Nanobody swaps at the β-sheet face of a WGR domain

The binder covers a face of β-strands and neighboring loops on a WGR domain-containing protein from Anaerolineaceae. Hydrophobic side chains lie there beside a glutamate, histidines and exposed backbone groups. All structures and binding outcomes here are computational predictions, and none comes from an assay.

Target sequence: MHLPGERLCYNLSMLMIKFVPEQKMARFYEVHVQSTLLDSHAVVCTWGSIKNGYHRVRMIKTQSIDEAEKIAKRIIQKKTKKGYAEMGP

Starting nanobody, numbered sequentially along the chain: QVQLVESGGGLVQPGGSLRLSCAASRSISSLLFIGWYRQAPGKERESVASHFAGGITNYADSVKGRFTISRDNAKNTVYLQMNSLKPEDTAVYYCTTKELFGPERSWGQGTQVTVSS

Each design is compared with the parent sequence, the best one so far. Swaps always refer to nanobody residues.

Benchmarked against the parent sequence, L32Y in CDR1 ranks far lower for predicted binding. The leucine rests against target L15, F28 and E30, whereas the tyrosine design finds no reliable pose. A large, rigid ring may fit this spot poorly.

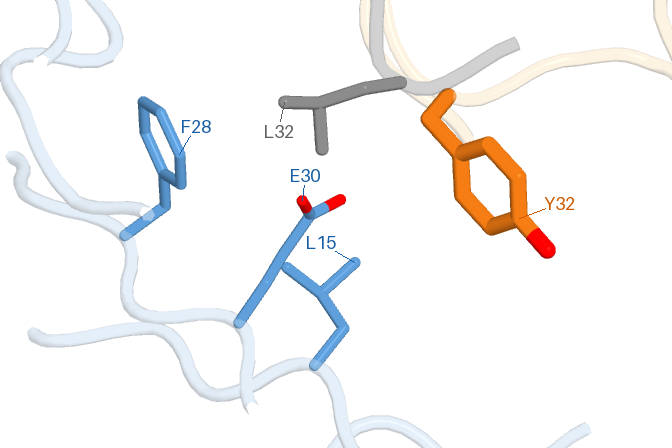
L32Y overlaid on the parent pose, with the old side chain gray, the new one orange and target L15, F28 and E30 blue. These views use one predicted model apiece and draw its polar contacts as dashes; the discussion ignores those that don't recur across predictions.

If L32F were made, binding would probably be severely compromised. Again no dependable pose replaces the leucine's packing. Phenylalanine lacks tyrosine's hydroxyl, so ring size or shape is the likelier problem.

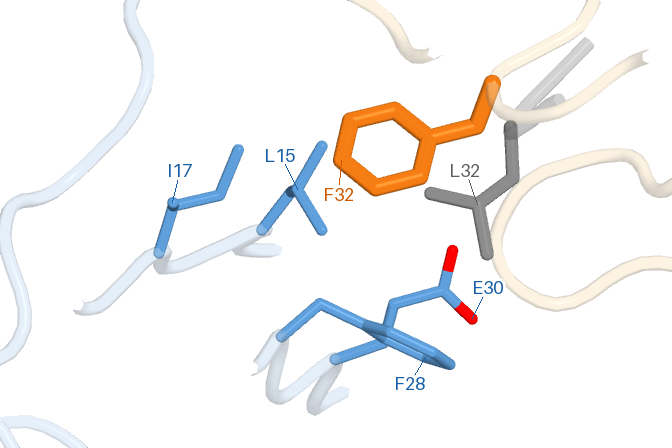
L32F overlaid on the parent pose, near target L15, I17, F28 and E30.

Our calculations indicate that F33Y in CDR1, with L100R and P103V in CDR3, favors complex formation. Y33 keeps the contact with target G53 and adds packing and a hydrogen bond at the backbone of target N52. Where leucine only grazed the surface, R100 lies against target L15, forms a salt bridge with E30 and hydrogen-bonds to the G88 and P89 backbone. V103 retains the backbone bond to target H55 and adds packing on V57. Any of these could explain the gain, and all three swaps enter the parent sequence.

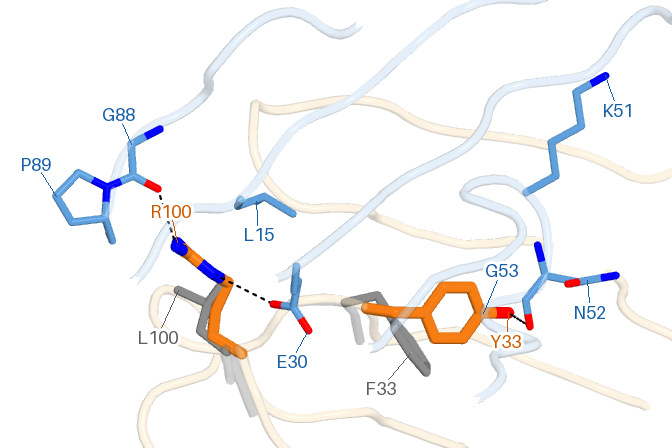
L100R and F33Y with target L15, E30, N52, G53, G88 and P89.

For binding to the target, G55I in CDR2 with G102A and E104D in CDR3 is predicted to be beneficial. The new side chains hardly touch the target, so their contacts do not explain the result. Elsewhere, nanobody Y37 gains packing on target Y54, and nanobody F52 on target I17. Replacing glycines may steady the loops. All three swaps are carried forward.

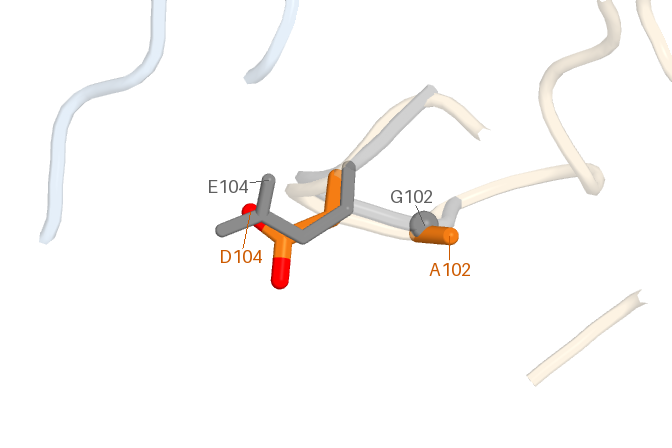
G102A and E104D, with no target residue close enough to be drawn.

Compared with the parent sequence, R105Q in CDR3 ranks about equally for predicted binding. Glutamine preserves the hydrogen bond to the target G53 backbone but gives up packing on G53, Y54 and H55. That packing and the positive charge appear dispensable. The parent sequence keeps R105.

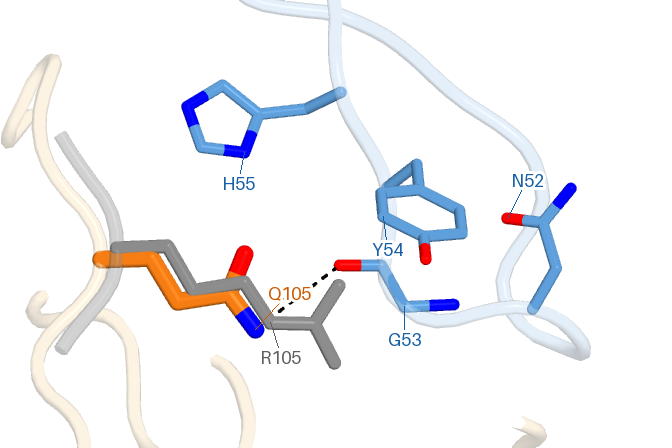
R105Q beside target N52, G53, Y54 and H55.

With K98N in CDR3, binding would probably be badly weakened. Lysine forms a salt bridge with target E30, hydrogen-bonds to T46 and packs on T46 and H55. The shorter, neutral asparagine keeps only the H55 contact, and nanobody Y33 and Y37 lose their bonds to target N52. Reach and charge both seem important here.

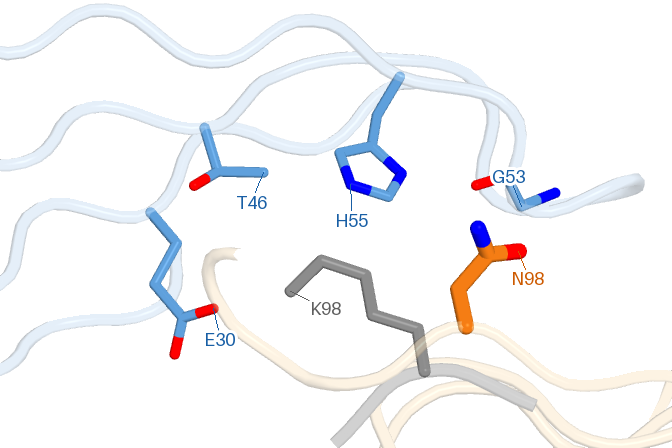
K98N with target E30, T46, G53 and H55.

Calculations indicate that Y33W in CDR1, A53D in CDR2 and F101L in CDR3 together disfavor complex formation. W33 hydrogen-bonds to the backbone of target I50 and K51 instead of N52, and D53 merely brushes target L15 and M87. L101 holds on to target E30 and H32 but loses the phenylalanine's contacts with S13, M14, V31 and P89. That smaller footprint is a plausible cause, though it is not isolated.

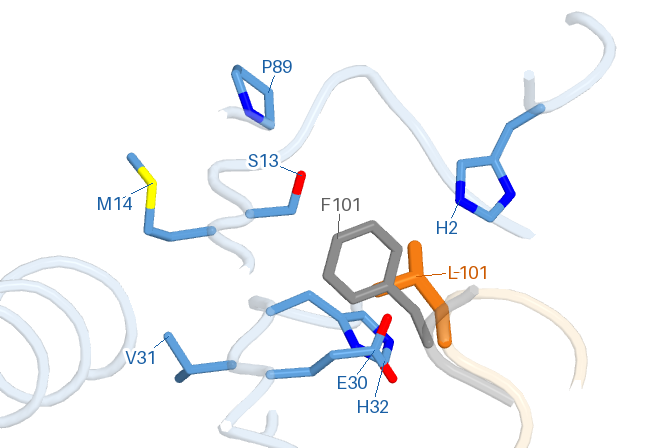
F101L with target S13, M14, E30, V31, H32 and P89.

I55R in CDR2 is predicted to be largely inconsequential for binding. Isoleucine only skims target M87, while arginine packs against it and hydrogen-bonds to the G88 backbone. Meanwhile nanobody F52 and I56 lose contact with target I17 and F19, respectively, so gains and losses may cancel. I55 stays.

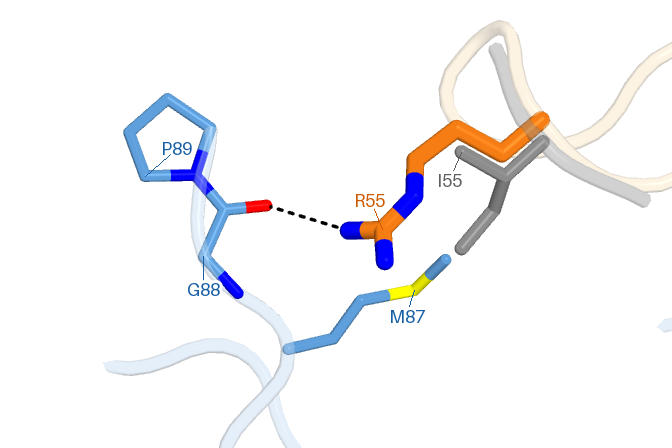
I55R near target M87, G88 and P89.

Against the parent sequence, L32I in CDR1 with F101S and V103L in CDR3 ranks far lower for predicted binding. No trustworthy pose emerges. Serine cannot supply the ring's broad packing around target E30 and H32, although altered branching at nanobody position 32 or extra length at 103 could also contribute.

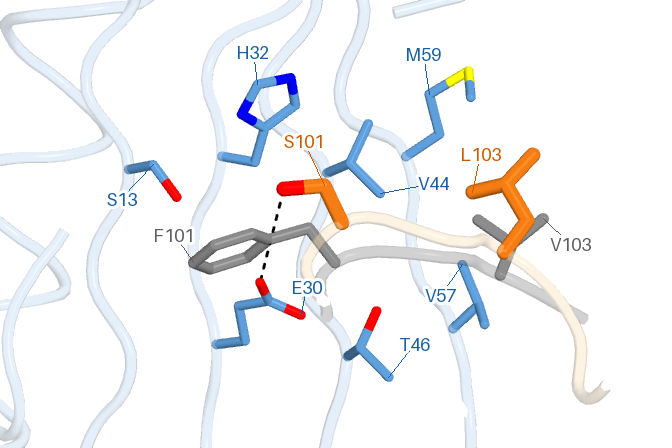
F101S and V103L with target S13, E30, H32, V44 and V57.

If Y33A, F52Q and R100S were made, one in each CDR, binding would probably suffer greatly. The complex has no well-defined pose. The swaps remove the ring at target N52 and G53, put a polar amide where phenylalanine met hydrophobic I17, F28 and I50, and drop the charge near E30. Their effects cannot be separated.

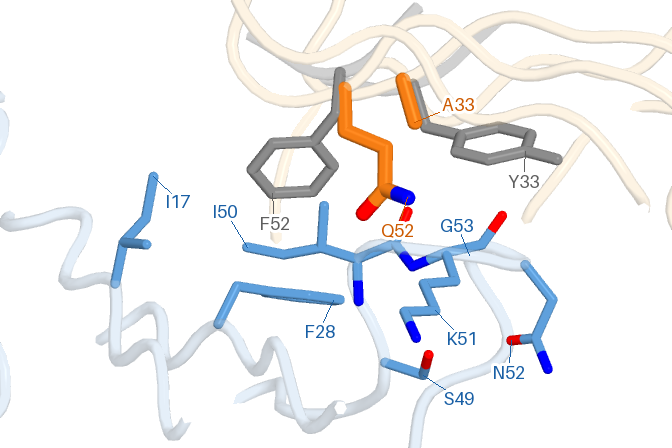
F52Q and Y33A overlaid on the parent pose, near target I17, F28, I50, N52 and G53.

Our calculations indicate that F52V in CDR2, with K98L and F101R in CDR3, strongly disfavors complex formation. The placement is too uncertain to assign contacts. Leucine cannot reproduce lysine's salt bridge with target E30, and the design also gives up two broadly packed aromatic rings.

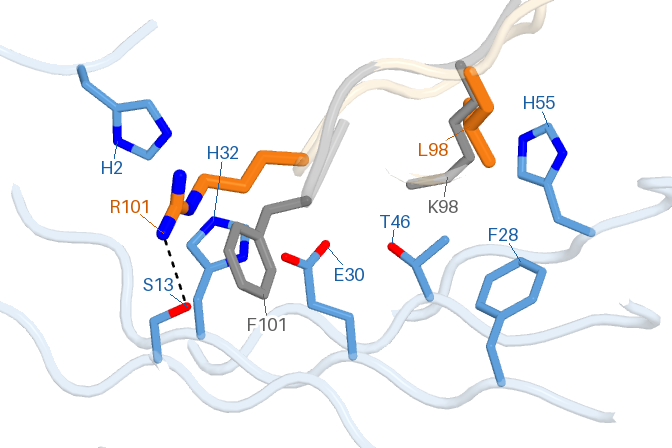
F101R and K98L with target S13, F28, E30, H32, T46 and H55.

For binding, L32Y in CDR1 with S50T and F52I in CDR2 is predicted to be very harmful. The pose shifts. Y32 leaves target L15, reaches T46 and H55, and hydrogen-bonds to E30. T50 bonds to the backbone of target I50 instead of K51, and I52 loses target I17. The new contacts evidently do not compensate, consistent with the poor result for L32Y alone.

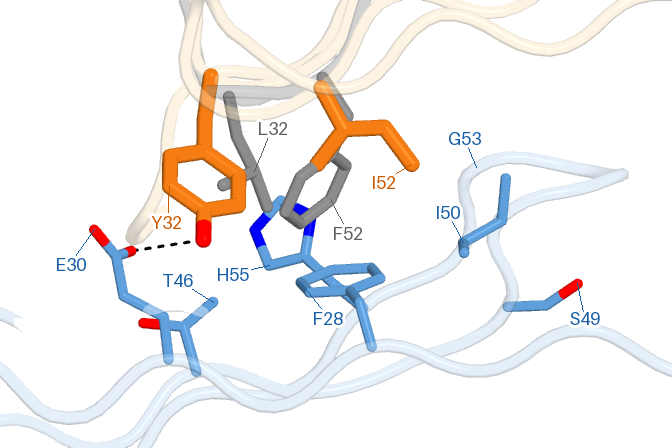
L32Y and F52I, with the old binder overlaid on the new pose, near target F28, E30, T46, I50 and H55.

Benchmarked against the parent sequence, A53L in CDR2 ranks higher for predicted binding. Alanine makes no lasting contact, whereas leucine reaches target L15. Covering more of this hydrophobic side chain probably explains the gain, which here belongs to a single swap. L53 joins the parent sequence.

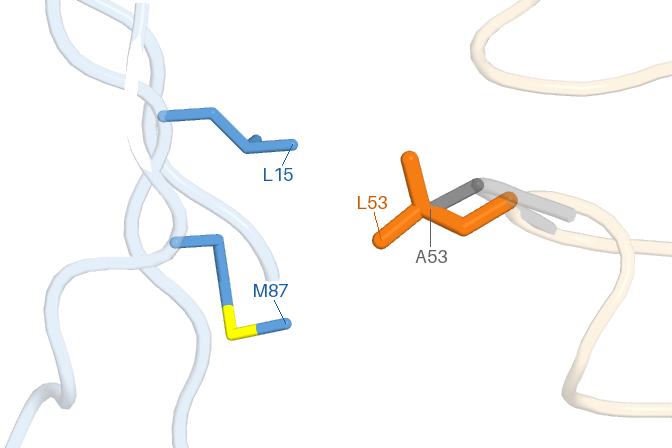
A53L beside target L15 and M87.

With L32R in CDR1, F52L in CDR2 and D104Y in CDR3, binding would probably be severely compromised. No convincing pose is found. Arginine brings a charge to the leucine's seat on target L15 and F28, and L52 offers less surface than the ring did to target I17, F28 and I50. D104 scarcely touched target H55, so contacts say little about its swap.

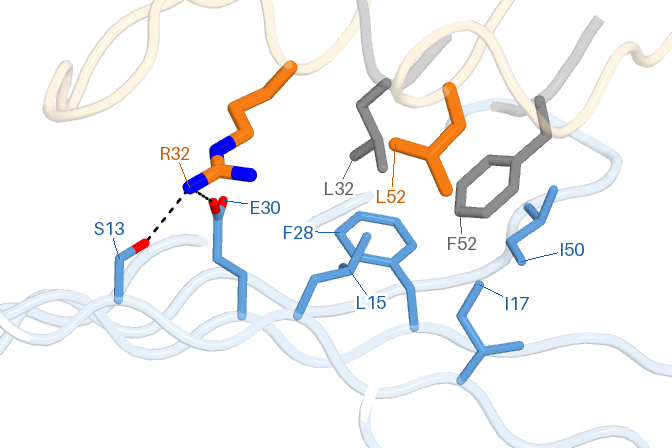
L32R and F52L with target L15, I17, F28, E30 and I50.

Calculations indicate that N58L in CDR2, with R100I and F101T in CDR3, strongly disfavors complex formation. The pose is unresolved. The aliphatic side chains at 58 and 100 cannot donate the former hydrogen bonds to the backbone of target I50, G88 and P89, and threonine is much smaller than the ring it replaces.

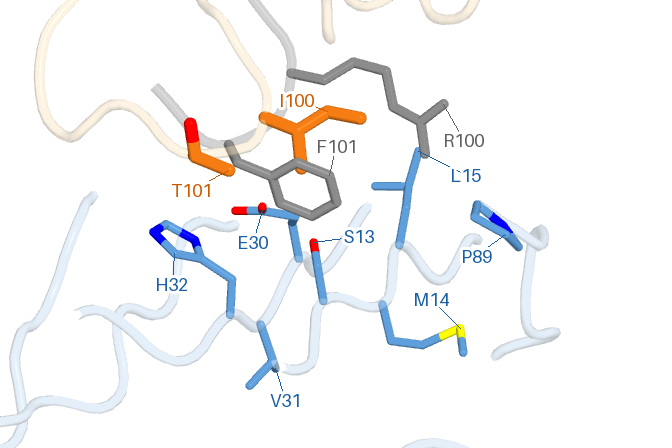
F101T and R100I with target S13, M14, L15, E30, H32 and P89.

The CDR3 combination K98Y, F101L and V103N is predicted to be very harmful for binding. In a shifted pose, Y98 lies on target G53, Y54 and H55, without lysine's bonds to E30 and T46. L101 only grazes target V44, T46 and V57, and N103 loses the H55 backbone bond and V57 packing. The loop appears to have lost its anchoring.

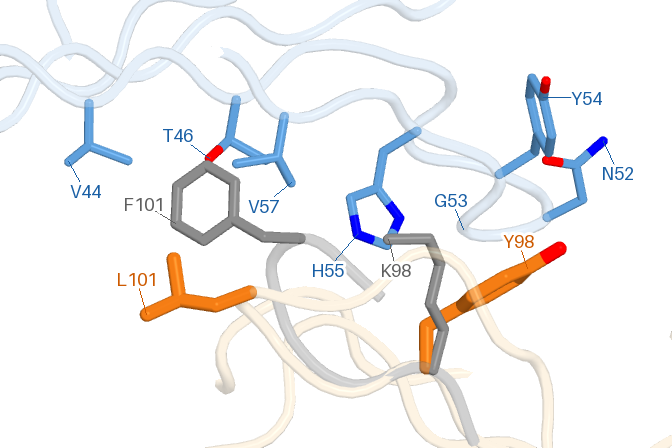
F101L and K98Y, with the old binder overlaid on the new pose, near target V44, T46, G53, Y54, H55 and V57.

Relative to the parent sequence, L32F in CDR1, N58W in CDR2 and R100N in CDR3 together rank far lower for predicted binding. No reliable pose results. L32F was already damaging alone, so little can be concluded about the bulky tryptophan replacing a contact with target I50 and K51, or the shorter asparagine replacing one with G88 and P89.

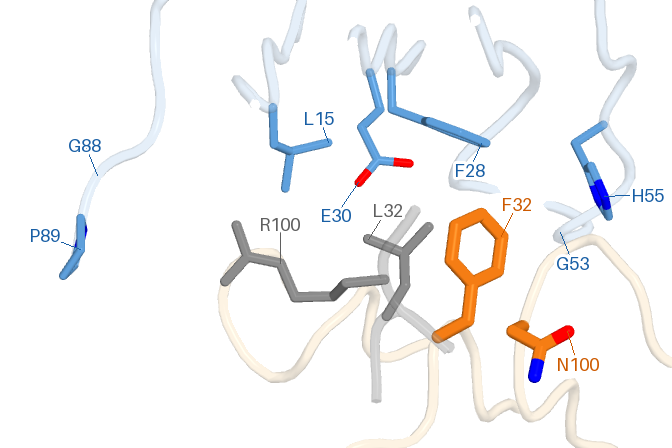
L32F and R100N with target L15, F28, E30, G88 and P89.

If Y33R were made in CDR1, binding would probably be greatly impaired. Tyrosine lies against target N52 and G53. The arginine design adopts a different pose, with R33 bonding to the target G88 backbone and packing on P89. A flat ring seems to help hold the original arrangement.

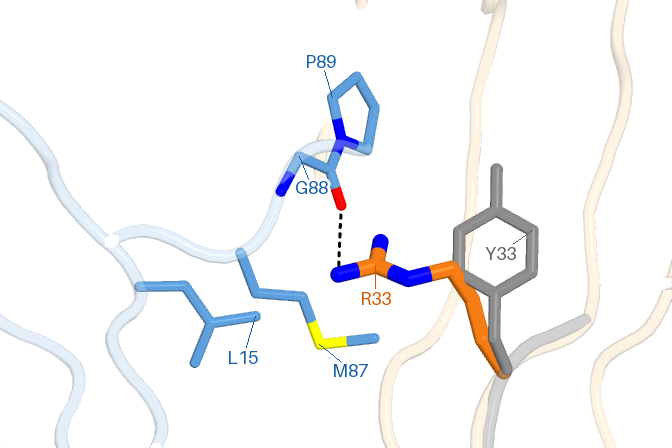
Y33R, with the old binder overlaid on the new pose, near target L15, M87, G88 and P89.

The best design carries F33Y, A53L, G55I, L100R, G102A, P103V and E104D. It ranks far above the start for predicted binding, and its interface is modelled with confidence.

Final sequence: QVQLVESGGGLVQPGGSLRLSCAASRSISSLLYIGWYRQAPGKERESVASHFLGIITNYADSVKGRFTISRDNAKNTVYLQMNSLKPEDTAVYYCTTKERFAVDRSWGQGTQVTVSS

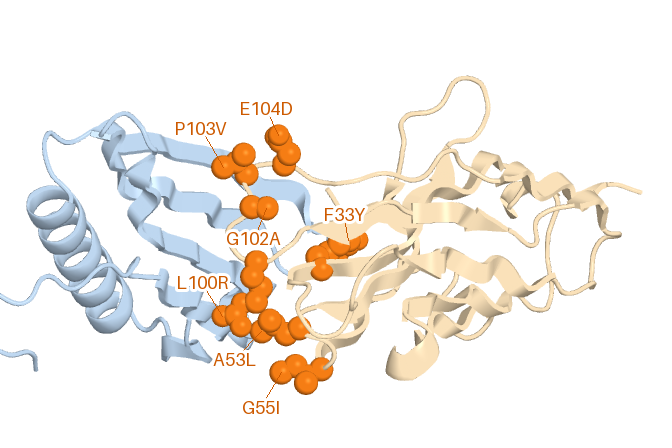
The final complex, with the target pale blue, the binder pale orange and side chains that differ from the start as orange spheres.

The predictions favor hydrophobic cover for target L15, I17, F19, F28 and I50, supplied by nanobody L32, F52, L53 and I56. They favor a long, positive side chain at nanobody position 98, where lysine engages target E30 and T46, and an aromatic ring at 33 against target N52 and G53. Nanobody F101 spreads across the strands around target E30 and H32, while nanobody Y37, N58, R100 and V103 hydrogen-bond to the target backbone. Support for F52, N58, R100, F101 and V103 comes only from combined swaps.

Nanobody positions 55 and 105 tolerate the alternatives tried. The predictions argue against aromatic rings at 32, arginine at 33 and a short neutral residue at 98, and more tentatively against replacing the phenylalanines at 52 and 101.